Q: What is the target, and where is its site?

A: It is a PilZ domain-containing protein, possibly just one domain of it. The site spans several strands and neighbouring loops, and the binder is a helical minibinder of 81 residues. All structures and outcomes here come from a structure prediction model, with no experimental check.

Q: These are the starting sequences.

Target: MGPCQYGTLKTISRGGMRFNDSFVSRELKFSLGIEKPSGRLYVSFPVSNSMVDYEEYYEIDQASFDLFHRDLDAAEAFVTECRRRERDDLLIVQPGTNRGTAI

Binder: MIELMKEMLEQVSPVVREFLIATIEFLEALEAGDKKRAKKALKKMKEVLKEAEEELEYEPWRMKRNVEIMRKMYKEAKKQV

Predicted structure:
Amino acid sequence: MGPCQYGTLKTISRGGMRFNDSFVSRELKFSLGIEKPSGRLYVSFPVSNSMVDYEEYYEIDQASFDLFHRDLDAAEAFVTECRRRERDDLLIVQPGTNRGTAI
Amino acid sequence: MIELMKEMLEQVSPVVREFLIATIEFLEALEAGDKKRAKKALKKMKEVLKEAEEELEYEPWRMKRNVEIMRKMYKEAKKQV
């Protein structure tokens, strides 16, 4: 009776959710939230690469996070810059080889 | 295809993530010639798709396009078994 072998890979781990929305604007198609475990605050919006729709996440500071909850025009202006790929330095997850475009 | 799906797991919603994980398992099973494993993965894809369709009723703006994509992926996978 030998020890169990651990050579079988499990399915990809589900772990806790990395990105956790605290606010969703359905009309403007963006979300605000908190990345765990880092605590980084973000704005996100859906993008599509014709294979799947997913989210791009842009790090923001606390002042912006608080502002965007109460001032949707300010949030929209910032999201518009992100959609134009003008804030790529703020991306939390780097784009892959088939980067999507904003929906 | 499998590599791209794995890249996406950290960026998609939980239900889409579950669907992609099942799809990856399906494709790996097909590559291994393991039809029993592939059919089991296909069943899981169908179950997650149904969950996504129920979620669409409550959160339509994000889920609509993804459910359409998931339906297409499931339909194509079903043809291969």

How do they meet?

A: In the binder's first helix, L4, M8 and Q11 lie against target M51, V52, Y54 and V93. In its fourth helix, W61 rests on a patch including target K29 and P46, R62 forms salt bridges with target D21 and E55, and R65 and N66 engage target D53. This is the initial template, and each mutant is compared with the template it comes from.

Q: What does Q11→Y do?

A: It is predicted to boost binding. The tyrosine keeps glutamine's contacts with target Y54 and V93, reaches P95 and G96, and hydrogen-bonds to the backbone of Q94 and G96. A broad ring with a polar tip seems to suit this loop. The binder also repositions, bringing its V12 and L20 against target V52. This mutant becomes the template.

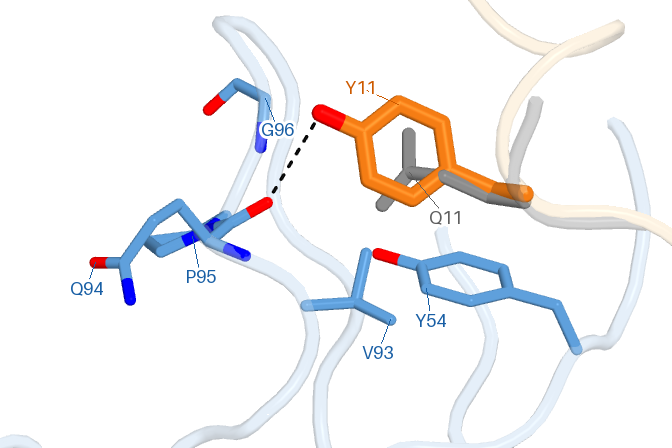
Q11→Y beside target Y54, V93 and Q94 to G96, with the old side chain gray, the new one orange and target residues blue. Each close-up shows one of several predicted models, with close polar atoms joined by dashes; the text counts only contacts that most of the models share.

Q: And M8→H?

A: Predicted binding is sharply reduced. Binder M8 lies against target V52 and Y54, and with histidine the model cannot place the binder reliably. A polar ring may be a poorer match for that hydrophobic patch.

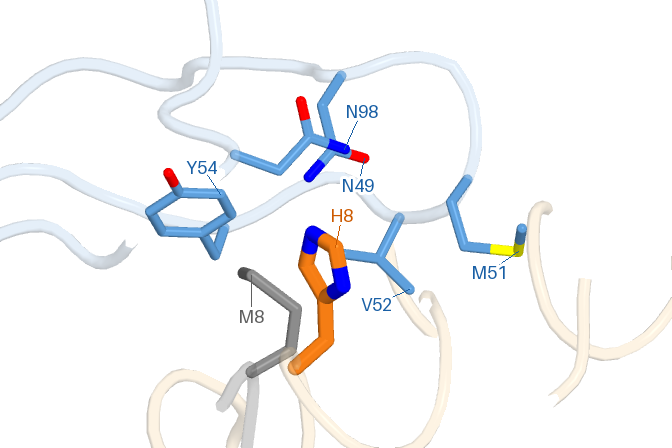
M8→H near target M51, V52 and Y54.

Q: What about M8→L?

A: This is predicted to diminish binding greatly, leaving no dependable arrangement. Leucine is hydrophobic too, so methionine's unbranched, flexible shape probably matters beside target V52 and Y54.

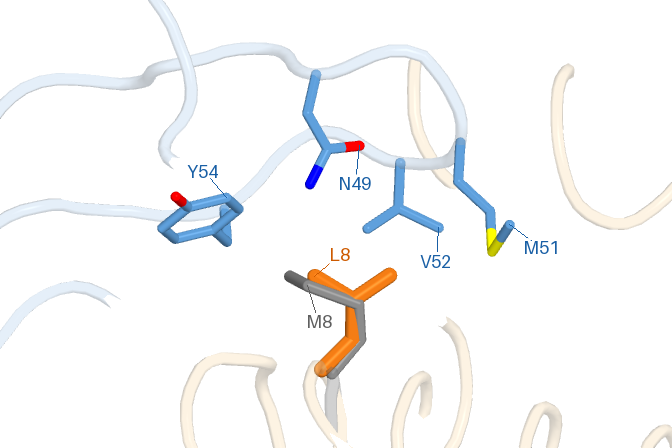
M8→L near target V52 and Y54.

Q: How does M8→H/K64→G/R65→H fare?

A: Predicted binding is much reduced, and the placement is uncertain. Binder R65 gives up a salt bridge with target D53 and a hydrogen bond to S48, while glycine may loosen the helix at binder position 64, which has no steady contact. Since M8→H alone has a similar effect, the other mutations cannot be judged.

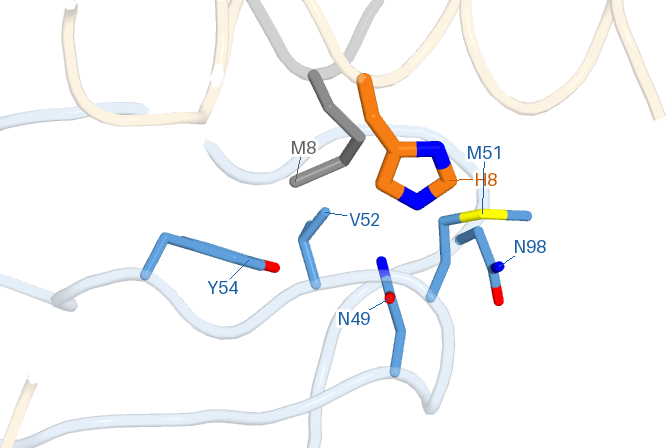
M8→H with target N49, V52 and Y54.

Q: What happens with P14→M/P60→Q/R62→Q?

A: The mutant is predicted to diminish binding severely, and no clear complex emerges. Binder P14 has no steady contact in the template, and P60 only grazes target R26. Glutamine cannot reproduce R62's salt bridges with target D21 and E55, though replacing the prolines could also alter the binder's shape.

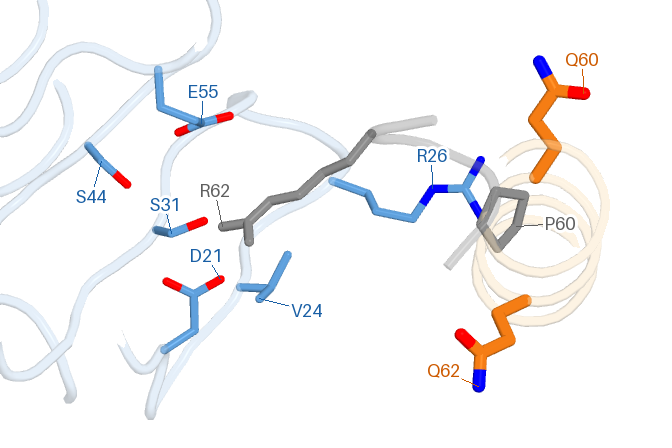
R62→Q and P60→Q near target D21, R26 and E55.

Q: And Y11→N/E59→K/A77→V?

A: Predicted binding is strongly reduced, with no trustworthy placement. Of these binder residues, only Y11 steadily touches the target. Asparagine is probably too short to span target Y54 and the V93 to G96 loop, although it is not tested alone.

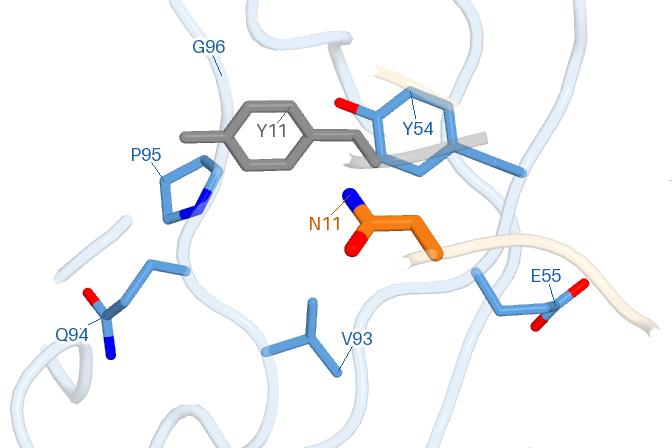
Y11→N beside target Y54, V93 and G96.

Q: What comes of M1→L/E7→N/M8→F?

A: They are predicted to diminish binding greatly, and the binder's position is unresolved. Its M1 only brushes target M51, but in this template E7 hydrogen-bonds to both the side chain and backbone of target T97. Asparagine may fall short there, or phenylalanine may be too rigid for M8's place by target V52 and Y54.

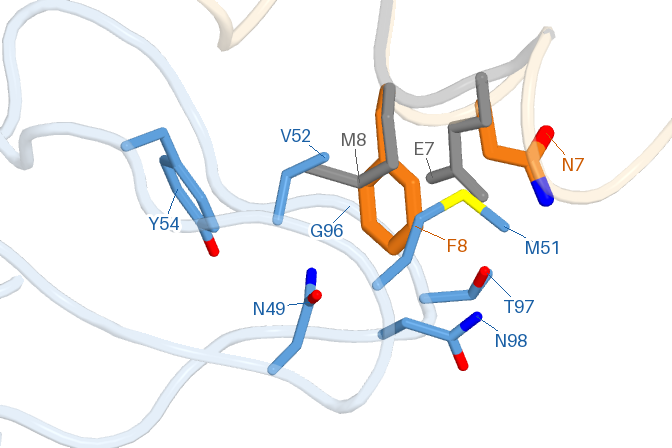
M8→F and E7→N near target V52, Y54 and T97.

Q: How about L20→I/K44→Q/M73→G?

A: Predicted binding is reduced. Binder L20 touches target V52 and M73 skims target M51, but none of the replacements makes steady contact. The binder shifts: its M8 trades target Y54 for M51, its Y11 gains a hydrogen bond to target N49, and its L4 and M5 lose target N98 and M51, respectively. Glycine may also weaken the fourth helix.

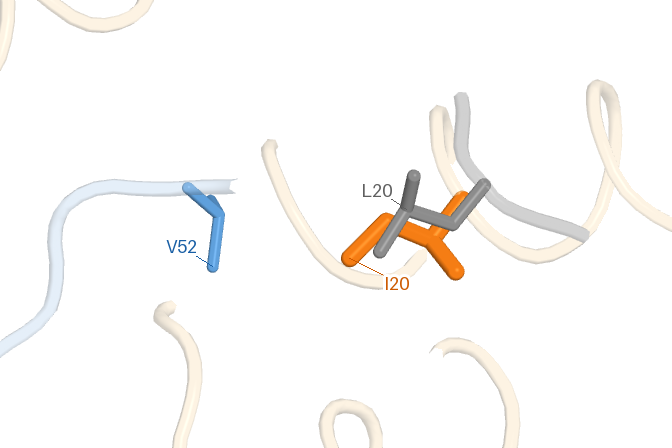
L20→I beside target V52.

Q: What does L4→S/E18→L/P60→D do?

A: Predicted binding is heavily reduced, with no reliable complex. Serine offers little to replace binder L4's contact with target M51 and N98. However, the change at binder E18, which has no steady contact, or the loss of the loop proline could also be responsible.

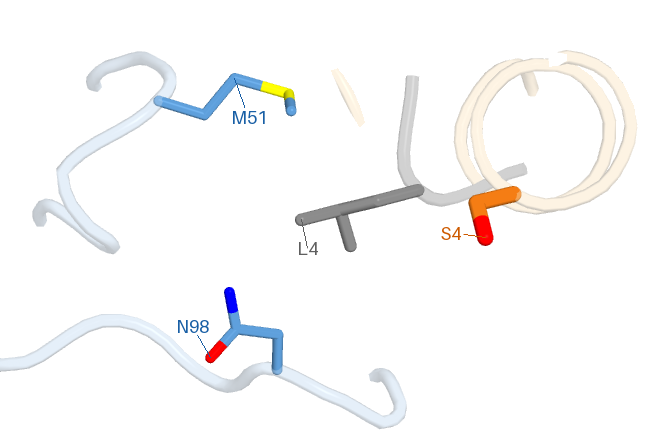
L4→S near target M51 and N98.

Q: And M1→V/Y11→L/R65→E?

A: This combination is predicted to diminish binding sharply, leaving the placement in doubt. Binder M1 is peripheral, but leucine lacks the hydroxyl for Y11's hydrogen bonds to the target loop, and R65→E puts a negative charge by target D53. Either could be costly.

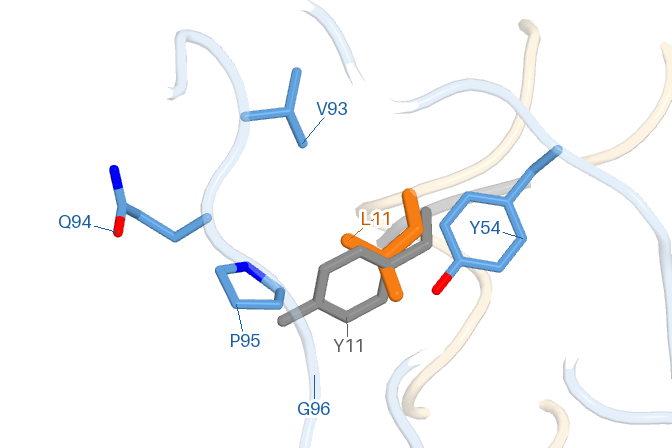
Y11→L beside target Y54, Q94 and G96.

Q: What is the result of L4→I/E7→H/R62→Y?

A: Predicted binding is greatly reduced, and the model settles on no arrangement. The mutations alter the binder residues facing target M51, T97 and the acidic pair D21 and E55, so this mutant alone cannot separate their effects.

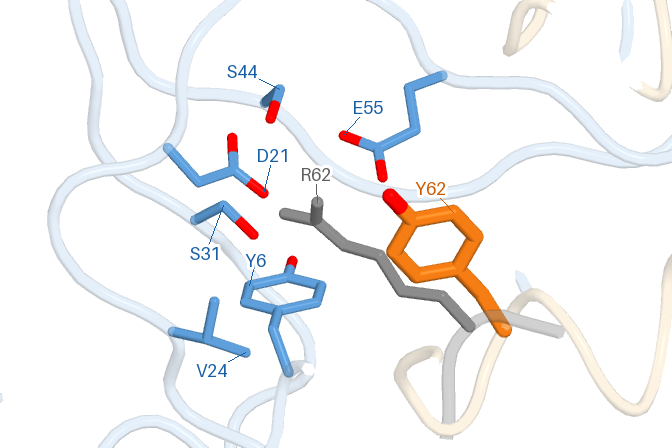
R62→Y near target D21, S31 and E55.

Q: And L4→E/E51→K/R62→Y?

A: Together they are predicted to boost binding. Binder Y62 exchanges arginine's salt bridges for ring contacts with target P46, D53 and E55, plus a hydrogen bond to E55. Binder E4 only grazes target M51, and binder K51 makes no steady contact. As the binder repositions, its W61 moves from target V24 to I103, and its M8 and L20 leave target V52.

Tyrosine is a plausible contributor, though it is not isolated. Its presence here suggests that the previous mutant suffers from L4→I or E7→H. All three mutations enter the template.

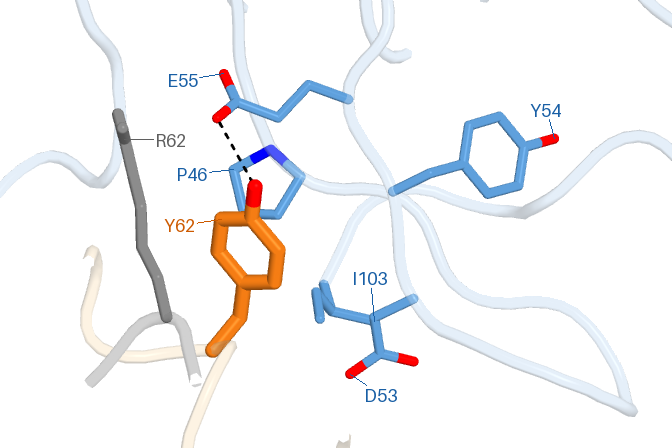
R62→Y beside target P46, D53 and E55.

Q: What about M8→H/Y11→Q/A41→L?

A: Predicted binding is reduced. Binder H8 touches target V52 and Y54, so histidine can be accommodated in this setting. Binder Q11 loses tyrosine's hydrogen bonds to the backbone of target Q94 and G96, bonding to that of E55 instead, and binder L41 makes no steady contact. In the shifted complex, binder E10 gains a salt bridge with target R18, but E7 loses target T97. The weaker hold on that loop may explain the decline.

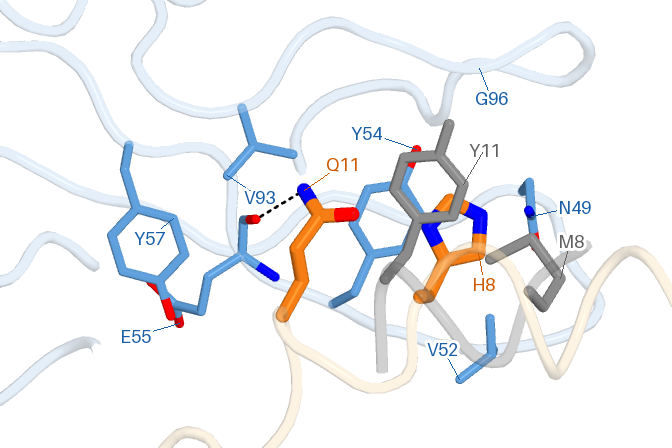
Y11→Q and M8→H near target V52, Y54 and E55.

Q: How does E7→Q/P60→T/Y62→R fare?

A: It is predicted to diminish binding severely, with no credible placement. It changes the binder's partner for target T97, removes the ring against target P46, and replaces a proline that skims target E55. Earlier templates tolerate binder R62, so arginine alone may not be the cause.

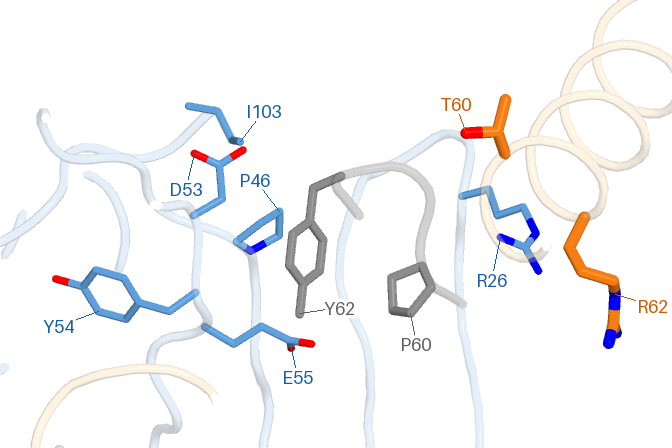
Y62→R and P60→T near target P46, D53 and E55.

Q: And L9→F?

A: Predicted binding is greatly reduced. Neither residue steadily touches the target. Binder M8 regains target V52 while Y11 loses contact with target G96, small changes that do not explain so large an effect.

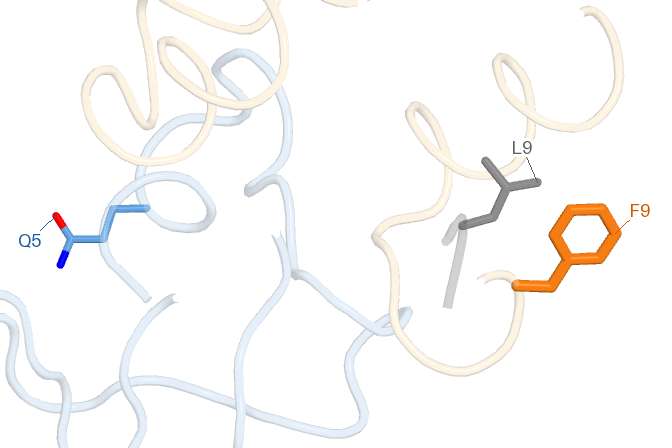
L9→F with target Q5.

Q: What does M1→Q/M5→F/M73→W do?

A: Predicted binding is improved. Binder F5 lies against target M51, as the methionine does in the template, while Q1 and W73 only brush it. Binder M8 gains target M51 and V52, although R65 loses its hydrogen bond to target S48. A snugger hydrophobic enclosure of target M51 may be the reason, but no single mutation can be credited. All three are kept.

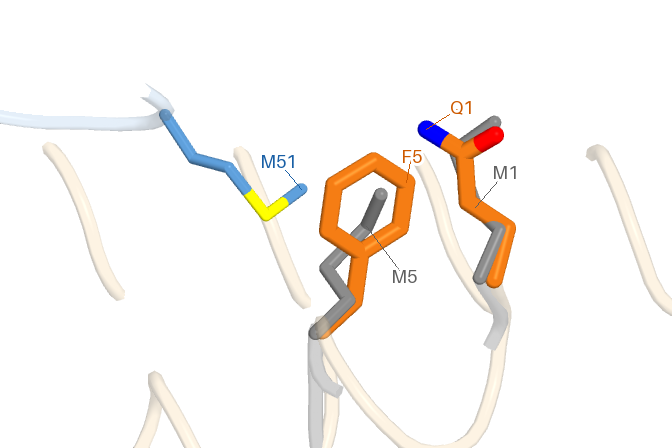
M5→F and M1→Q near target M51.

Q: Which design is best overall?

A: That last mutant, whose predicted binding is greatly improved over the start, with a confidently modelled interface. It carries M1→Q/L4→E/M5→F/Q11→Y/E51→K/R62→Y/M73→W.

Final binder: QIEEFKEMLEYVSPVVREFLIATIEFLEALEAGDKKRAKKALKKMKEVLKKAEEELEYEPWYMKRNVEIMRKWYKEAKKQV

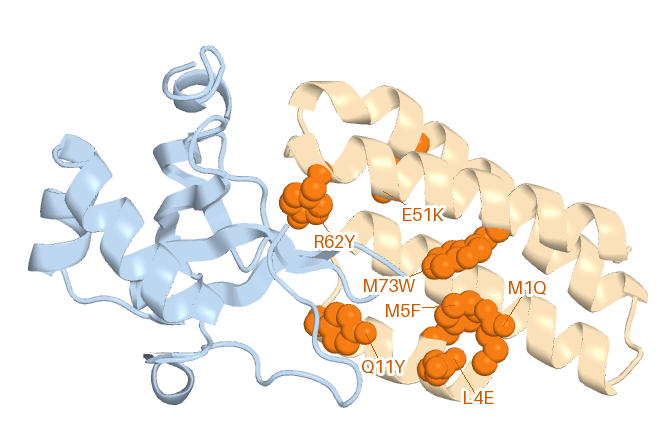
The final complex, with the target pale blue, the binder pale orange and side chains that differ from the start as orange spheres.

Q: What does this target want from a binder?

A: The predictions favor hydrophobic cover for target M51 and V52, from binder F5, V12 and especially the flexible M8. They favor tyrosine at binder position 11, which in the final design touches target Y54 and hydrogen-bonds to N49, and glutamate at binder position 7 for hydrogen bonds to target T97.

On the fourth helix, they favor aromatic W61 and Y62 around target P46, with the tyrosine bonding to target E55. Target D53 is well served by a positive charge from binder R65 and a backbone hydrogen bond from binder N66.

The clearest things to avoid are histidine or leucine at binder position 8 and phenylalanine at 9. Replacing binder E7, Y11, P60 or R65 also looks risky, though that evidence comes from combined mutations.